# Tuning a helical minibinder against a nucleotidyltransferase domain

The target is a nucleotidyltransferase domain-containing protein from a Deltaproteobacteria bacterium: MNRIKVYTATEEEKTEIQNKIRTLLKKERKIVFAFLHGSFLSDTPFRDIDIGILVEEISPSEYYNYEFELSEKIRSAINVPYDVDVKVINKAPLSFRFHVIRGRAIYSKDPELIDEYIISTARFYFDIQPLRRRYILEQD

The starting binder has 64 residues: QKENFEFLKELVSMSEKTLEKLKELAEEYSKDPELKEITQEVIAFMENNYDKIKKELEKAEKKQ

Predicted starting complex, target first:
């Protein structure tokens, strides 16, 4: 196993990076809102900057290309040694969407859209926990 | 600079409303013993995020 490179940054550096990301995201007409998530938000070392985005007017077949192009655009604009990992959350698994909403909102066209998304996502996640637990136990 | 301050204000306001609604949701679901721990974890995460954002806003206000 090769050693995994990790990074640290001051709170001021992270704030500056977040502001640059937000400025770029505001120019992306098809992004409804975006979250930062993962270890970049914590006081621990991190490997990359994880960004979850909800999009509109993009076919699911084009999500991968959009993710790649946007990730590269952001990385180039903020000029840091670590990767940027953009993921479209429109069709993502519920557990991943639940992880993303526990992050931090960094952009939204309309604040109420994020509010509605967080609440509905949390509700769905809570609704399925008893069923998911029962299913797993029956499989074993 | 001013855009960041306005975003932080909007984010604090939004997070406050979301946290209130989330606490109501968590109270409803925590009646199920299997969900008590996960609902408490979600609230703790969201409260911590809210506190961090509030501190960032307070710092930004002092810098003017």
């Amino acid at each position: 196993m090769n050693r995994i490179k990790v990074y640290t940054a001051t709170e001021e550096e992270k704030t500056e990076i977040q502001n640059k990301i937000r400025t770029l995201l505001k120019k992306e007409r098809k992004i409804v809102f975006a979250f930062l998530h993962g270890s970049f938000l914590s006081d621990t070392p991190f490997r990359d900057i994880d960004i979850g985005i909800l999009v509109e007017e993009i076919s699911p077949s084009e999500y991968y290309n959009y993710e790649f192009e946007l990730s590269e655009k952001i990385r180039s604009a903020i000029n840091v040694p670590y990767d940027v990992d953009v993921k479209v959350i429109n069709k993502a698994p519920l557990s991943f969407r639940f992880h993303v909403i526990r992050g931090r909102a960094i952009y939204s066209k309309d604040p109420e859209l994020i509010d509605e998304y967080i609440i509905s996502t949390a509700r769905f996640y809570f609704d399925i926990q008893p069923l998911r637990r029962r299913y797993i136990l029956e499989q074993d | 600079q001013k855009e960041n301050f306005e975003f932080l204000k909007e984010l604090v306001s939004m997070s406050e409303k979301t946290l209130e609604k989330l606490k109501e949701l968590a109270e409803e679901y925590s009646k199920d013993p299997e969900l008590k721990e996960i609902t408490q974890e979600v609230i703790a995460f969201m409260e911590n995020n809210y506190d961090k954002i509030k501190k960032e806003l307070e710092k930004a206000e002092k810098k003017q």

The binder lays two helices across the site. Helix 1 runs from target R22 and the strand at R104 to S108, past D115, to F126. Helix 2 returns from target R133 toward R102 and R104.

All structures and binding outcomes here come from computation, not experiment. Each round mutates the best design so far, the incumbent.

## Round 1: F to W at position 7

This mutation brings a predicted gain and is kept. Binder F7 rests against target R22, I106 and Y107, and W7 also reaches A105. The larger ring probably covers this patch more fully.

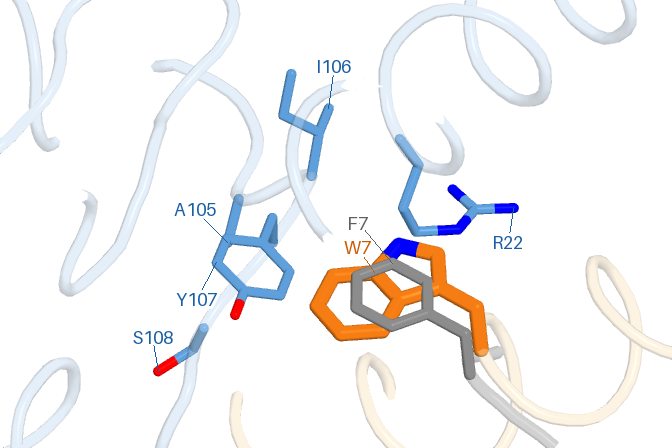
F to W at position 7 beside target R22 and A105 to S108, with the old side chain gray, the new orange and the target blue. The close-ups each come from a single predicted structure, whose polar contacts are dashed; the text counts only contacts that most of the models share.

## Round 2: E to K at position 10, F to D at 45, I to Y at 53

The trio ranks higher and becomes the incumbent. On helix 2, D45 replaces a nonpolar contact with a salt bridge to target R102, and Y53 lies against target R104, which isoleucine only grazed. Binder K10 largely lets go of target P111, while W7 gains a hydrogen bond to the target's A105 backbone. Better partners for the arginines may explain the gain, but no mutation is tested alone.

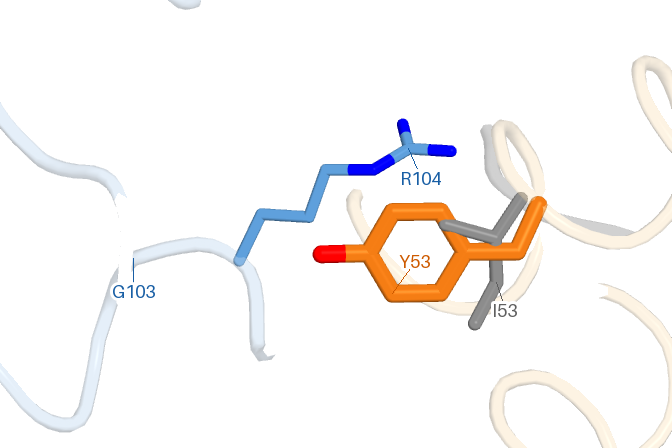
I to Y at position 53, with target G103 and R104.

## Round 3: L to Y at position 11, K to R at 21, E to K at 34, E to D at 56

This set ranks worse and is dropped. Binder R21 adds a salt bridge to target E116, and D56 keeps the one to target R104. However, Y11 loses leucine's contact with R104, K34 gives up a salt bridge to target R133, and W7 loses its hydrogen bond. Those losses plausibly outweigh the new pairing.

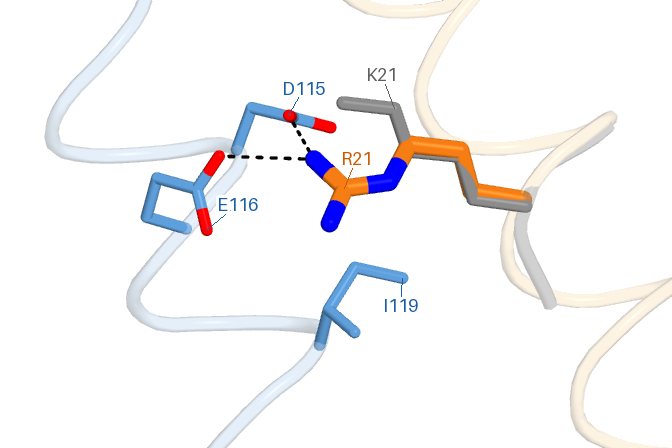
K to R at position 21, with target D115, E116 and I119.

## Round 4: T to D at position 39

The change is expected to hurt, so threonine stays. Binder D39 still touches target F126, but its neighbors I38 and V42 lose that ring. A carboxylate is probably costly to shield from water against an aromatic surface.

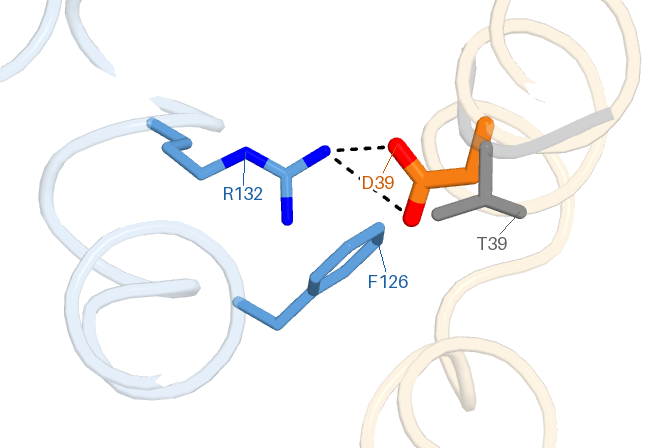
T to D at position 39, with the old binder overlaid on the new pose near target F126 and R132.

## Round 5: M to V at position 14, K to R at 21, L to N at 35, I to D at 38

Together these are superior by the score, and all carry forward. On helix 1, V14 extends methionine's contact with target P111 to I114 and D115, while R21 keeps lysine's partners. On helix 2, N35 hydrogen-bonds to the target's F126 backbone. D38 leaves F126 for target Y125 and a salt bridge with R133, which binder D32 releases.

Polar side chains seem to suit this end of the site, though the credit cannot be divided.

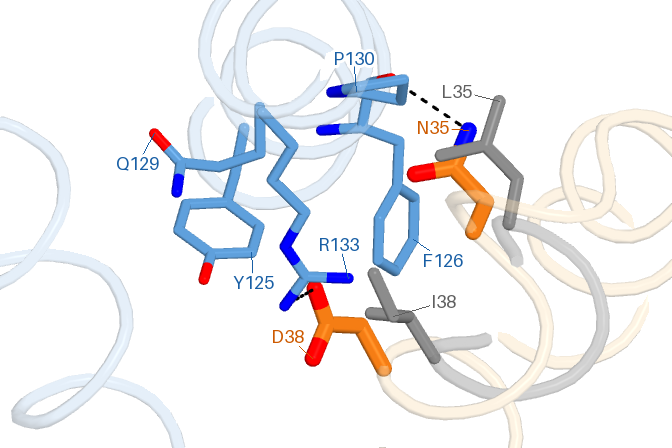
L to N at position 35 and I to D at 38, with target Y125, F126, Q129, P130 and R133.

## Round 6: R to Y at position 21, E to Y at 34, N to T at 49

The result is a large predicted loss, and the incumbent stands. Binder Y34 reaches target L137, but Y21 cannot form arginine's salt bridge with target D115. The shorter T49 loses asparagine's hydrogen bonds to the target backbone at R102 and G103. Extra surface apparently fails to replace these polar links.

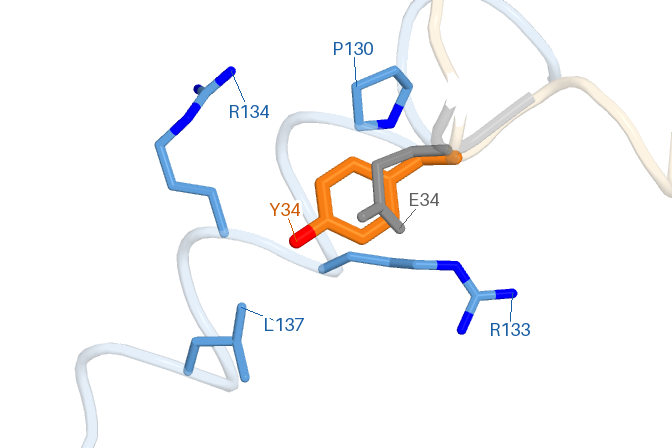
E to Y at position 34, with target P130, R133, R134 and L137.

## Round 7: V to W at position 14, T to Y at 18, L to I at 22, T to V at 39

This combination ranks far lower and is discarded. Binder I22 and V39 keep their predecessors' partners. W14 reaches target A105 but leaves D115, and Y18 loses threonine's hydrogen bond to that same aspartate. The bulky rings may crowd helix 1, whose K10 and K17 also lose contacts.

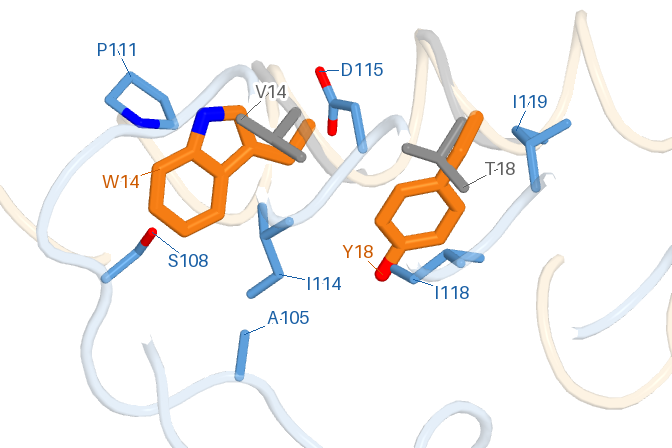
V to W at position 14 and T to Y at 18, with target residues including P111, I114, D115 and I118.

## Round 8: W to I at position 7, R to Y at 21, V to A at 42, Y to D at 53

The variant is far inferior by the score and goes no further. Binder I7 makes no lasting contact where tryptophan spanned the target strand. Y21 trades the salt bridge with target D115 for a hydrogen bond to R123. A42 keeps valine's partners, and D53 adds a salt bridge to target R104. Given round 1, the missing tryptophan is a likely contributor.

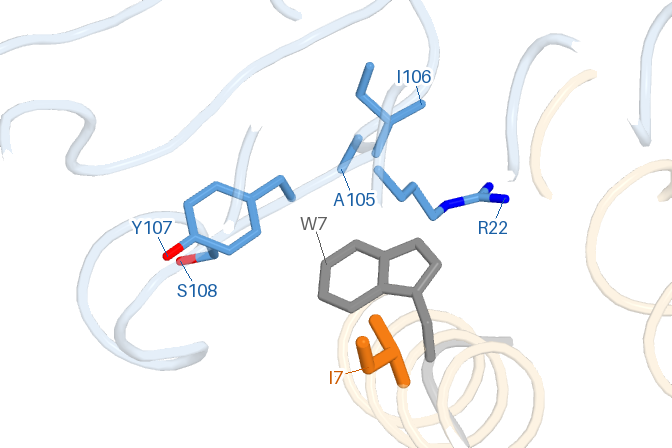
W to I at position 7, with target R22 and A105 to S108.

## Round 9: N to Y at position 4, E to I at 34, M to Y at 46, Y to E at 53

These mutations rank lower and are not kept. Binder Y46 gains a hydrogen bond to the target's I101 backbone, but Y4 loses one to target R22. I34 adds contact with target Q129 while losing a backbone hydrogen bond to R133. E53 scarcely reaches target R104, so opposite charge alone does not ensure a pairing.

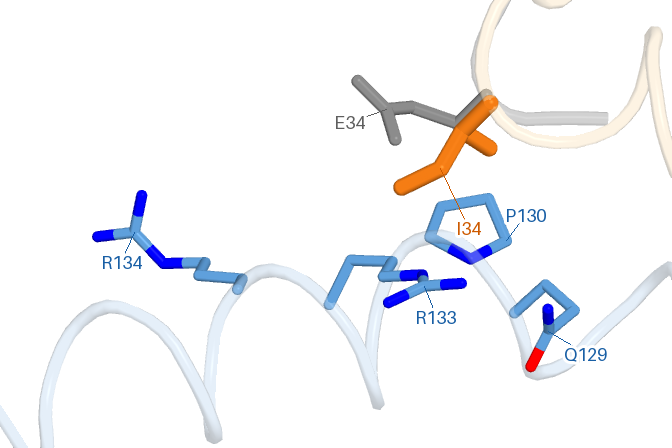
E to I at position 34, with target Q129, P130, R133 and R134.

## Round 10: E to D at position 3

The ranking hardly moves, and glutamate stays. Binder D3 keeps the salt bridge to target K26 and adds one to R22. Exposed ion pairs compete with water, which may be why the addition counts for little.

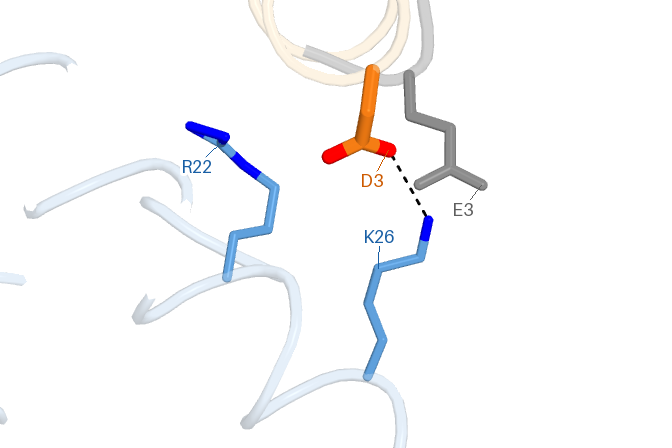
E to D at position 3, with target R22 and K26.

## Round 11: K to N at position 17

This is a predicted tie, so the incumbent keeps lysine. Binder K17 forms salt bridges with target E112 and D115, whereas N17 only hydrogen-bonds to D115. A positive charge appears dispensable here.

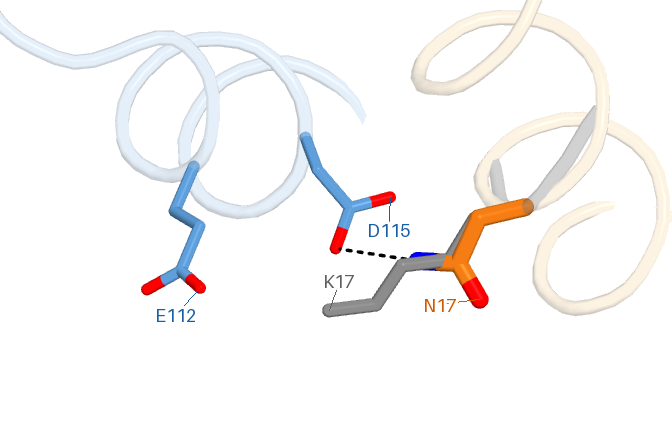
K to N at position 17, with target E112 and D115.

## Round 12: T to K at position 18, E to Y at 28, E to R at 34, Y to H at 53

The group ranks much worse and is set aside. Binder R34 keeps glutamate's contacts, H53 adds a hydrogen bond to target R104, and Y28 finds no steady partner. K18 loses the hydrogen bond to target D115 without forming a salt bridge. Binder W7, K10 and V14 also shed contacts, suggesting that the long lysine unsettles helix 1.

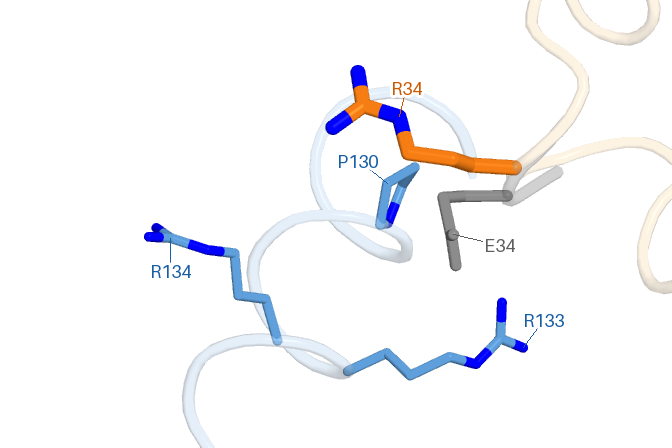
E to R at position 34, with target P130, R133 and R134.

## Round 13: T to D at position 18, L to M at 25, E to P at 28

A predicted loss leaves the incumbent in place. Binder M25 keeps leucine's contacts with target A122, R123 and F126. D18, however, puts a negative charge beside target D115 in place of a hydrogen bond, which probably causes repulsion. P28 makes no lasting contact, and proline may strain helix 1.

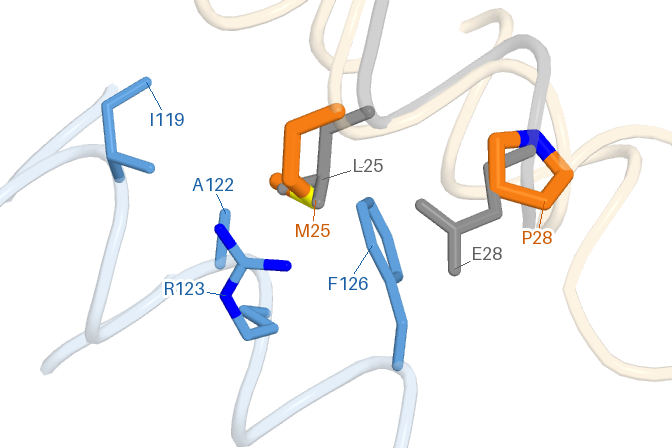
L to M at position 25 and E to P at 28, with target I119, A122, R123 and F126.

## Round 14: T to D at position 18, E to D at 34, M to W at 46

This set is expected to hurt badly and is rejected. Binder D34 preserves the old contacts, and W46 extends from target I118 to I101 and R102. D18 again faces target D115, while binder V14 loses its hold on P111, I114 and D115. Repulsion is a plausible cause, though the tryptophan's bulk could contribute.

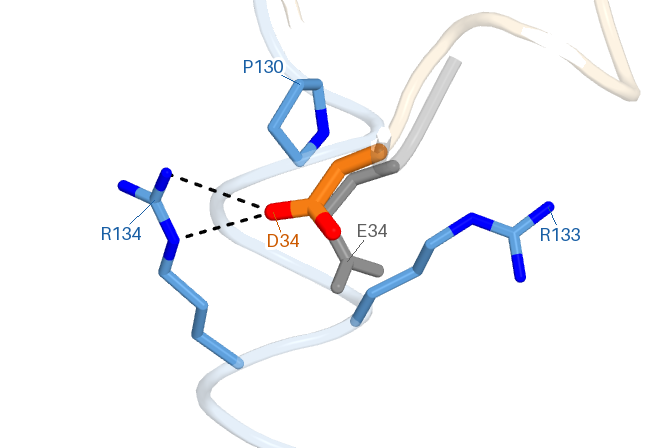
E to D at position 34, with target P130, R133 and R134.

## Round 15: Y to F at position 29, E to M at 34, Y to D at 53

The variant ranks worse and is dropped. Binder F29 keeps the ring contacts but lacks the hydroxyl that bonded to target D127. M34 touches target R134 but loses the backbone hydrogen bond to R133. D53 swaps ring contact with target R104 for a salt bridge. Any of these could be responsible.

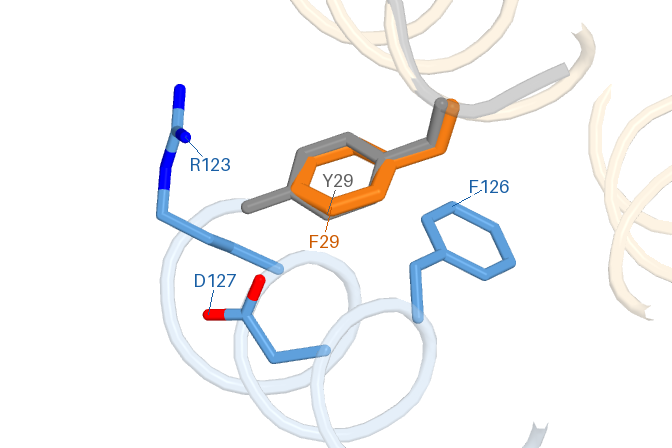
Y to F at position 29, with target R123, F126 and D127.

## Round 16: V to I at position 42

The design ranks about level, and valine remains. Both side chains sit against target F98 and R102, so the extra carbon seems to find nothing new.

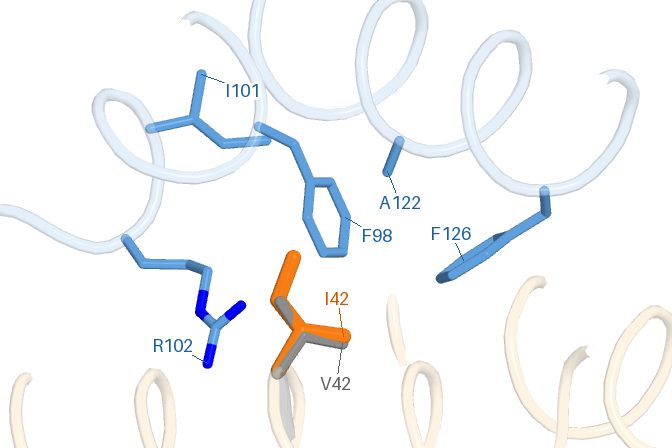
V to I at position 42, with target F98, I101, R102, A122 and F126.

## The final design

The best design comes from round 5 and carries the mutations of rounds 1, 2 and 5. It ranks far above the start, with a confidently predicted interface.

Its sequence is: QKENFEWLKKLVSVSEKTLERLKELAEEYSKDPENKEDTQEVIADMENNYDKYKKELEKAEKKQ

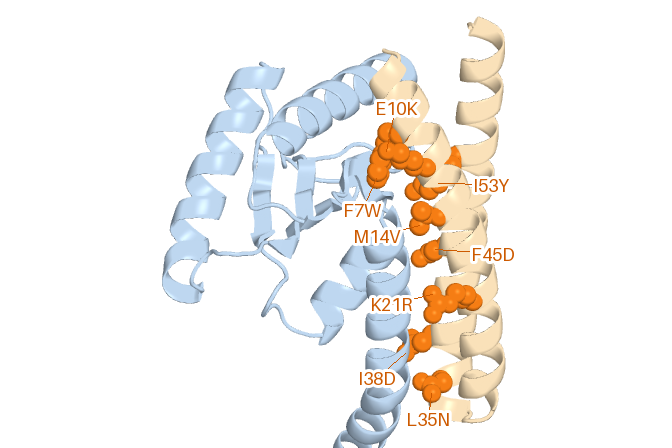
The final complex, with the target pale blue, the binder pale orange and side chains that differ from the start as orange spheres.

## What this target wants

On binder helix 1, the predictions favor tryptophan at 7 against the target strand, the only gain traced to a single mutation. Around target D115, they favor a compact nonpolar residue at 14, a small hydrogen-bond donor at 18 and a positive side chain at 21. Leucine at 25 and tyrosine at 29 cover target F126, with the tyrosine also bonding to D127.

On helix 2, the favored design offers acids at 38, 45 and 56 to target R133, R102 and R104, and tyrosine at 53 against R104. Asparagines at 35 and 49 bond to the target backbone. These preferences are less certain, because none was tested alone. Binder positions 3, 17 and 42 tolerate the substitutions tried.

The predictions argue against aspartate at binder position 39. More tentatively, they disfavor charge or bulk at 18, tyrosine at 21 and removing the ring at 7 or 53. Every replacement of binder E34 also falls in a lower-ranking group, so keeping it is the cautious choice.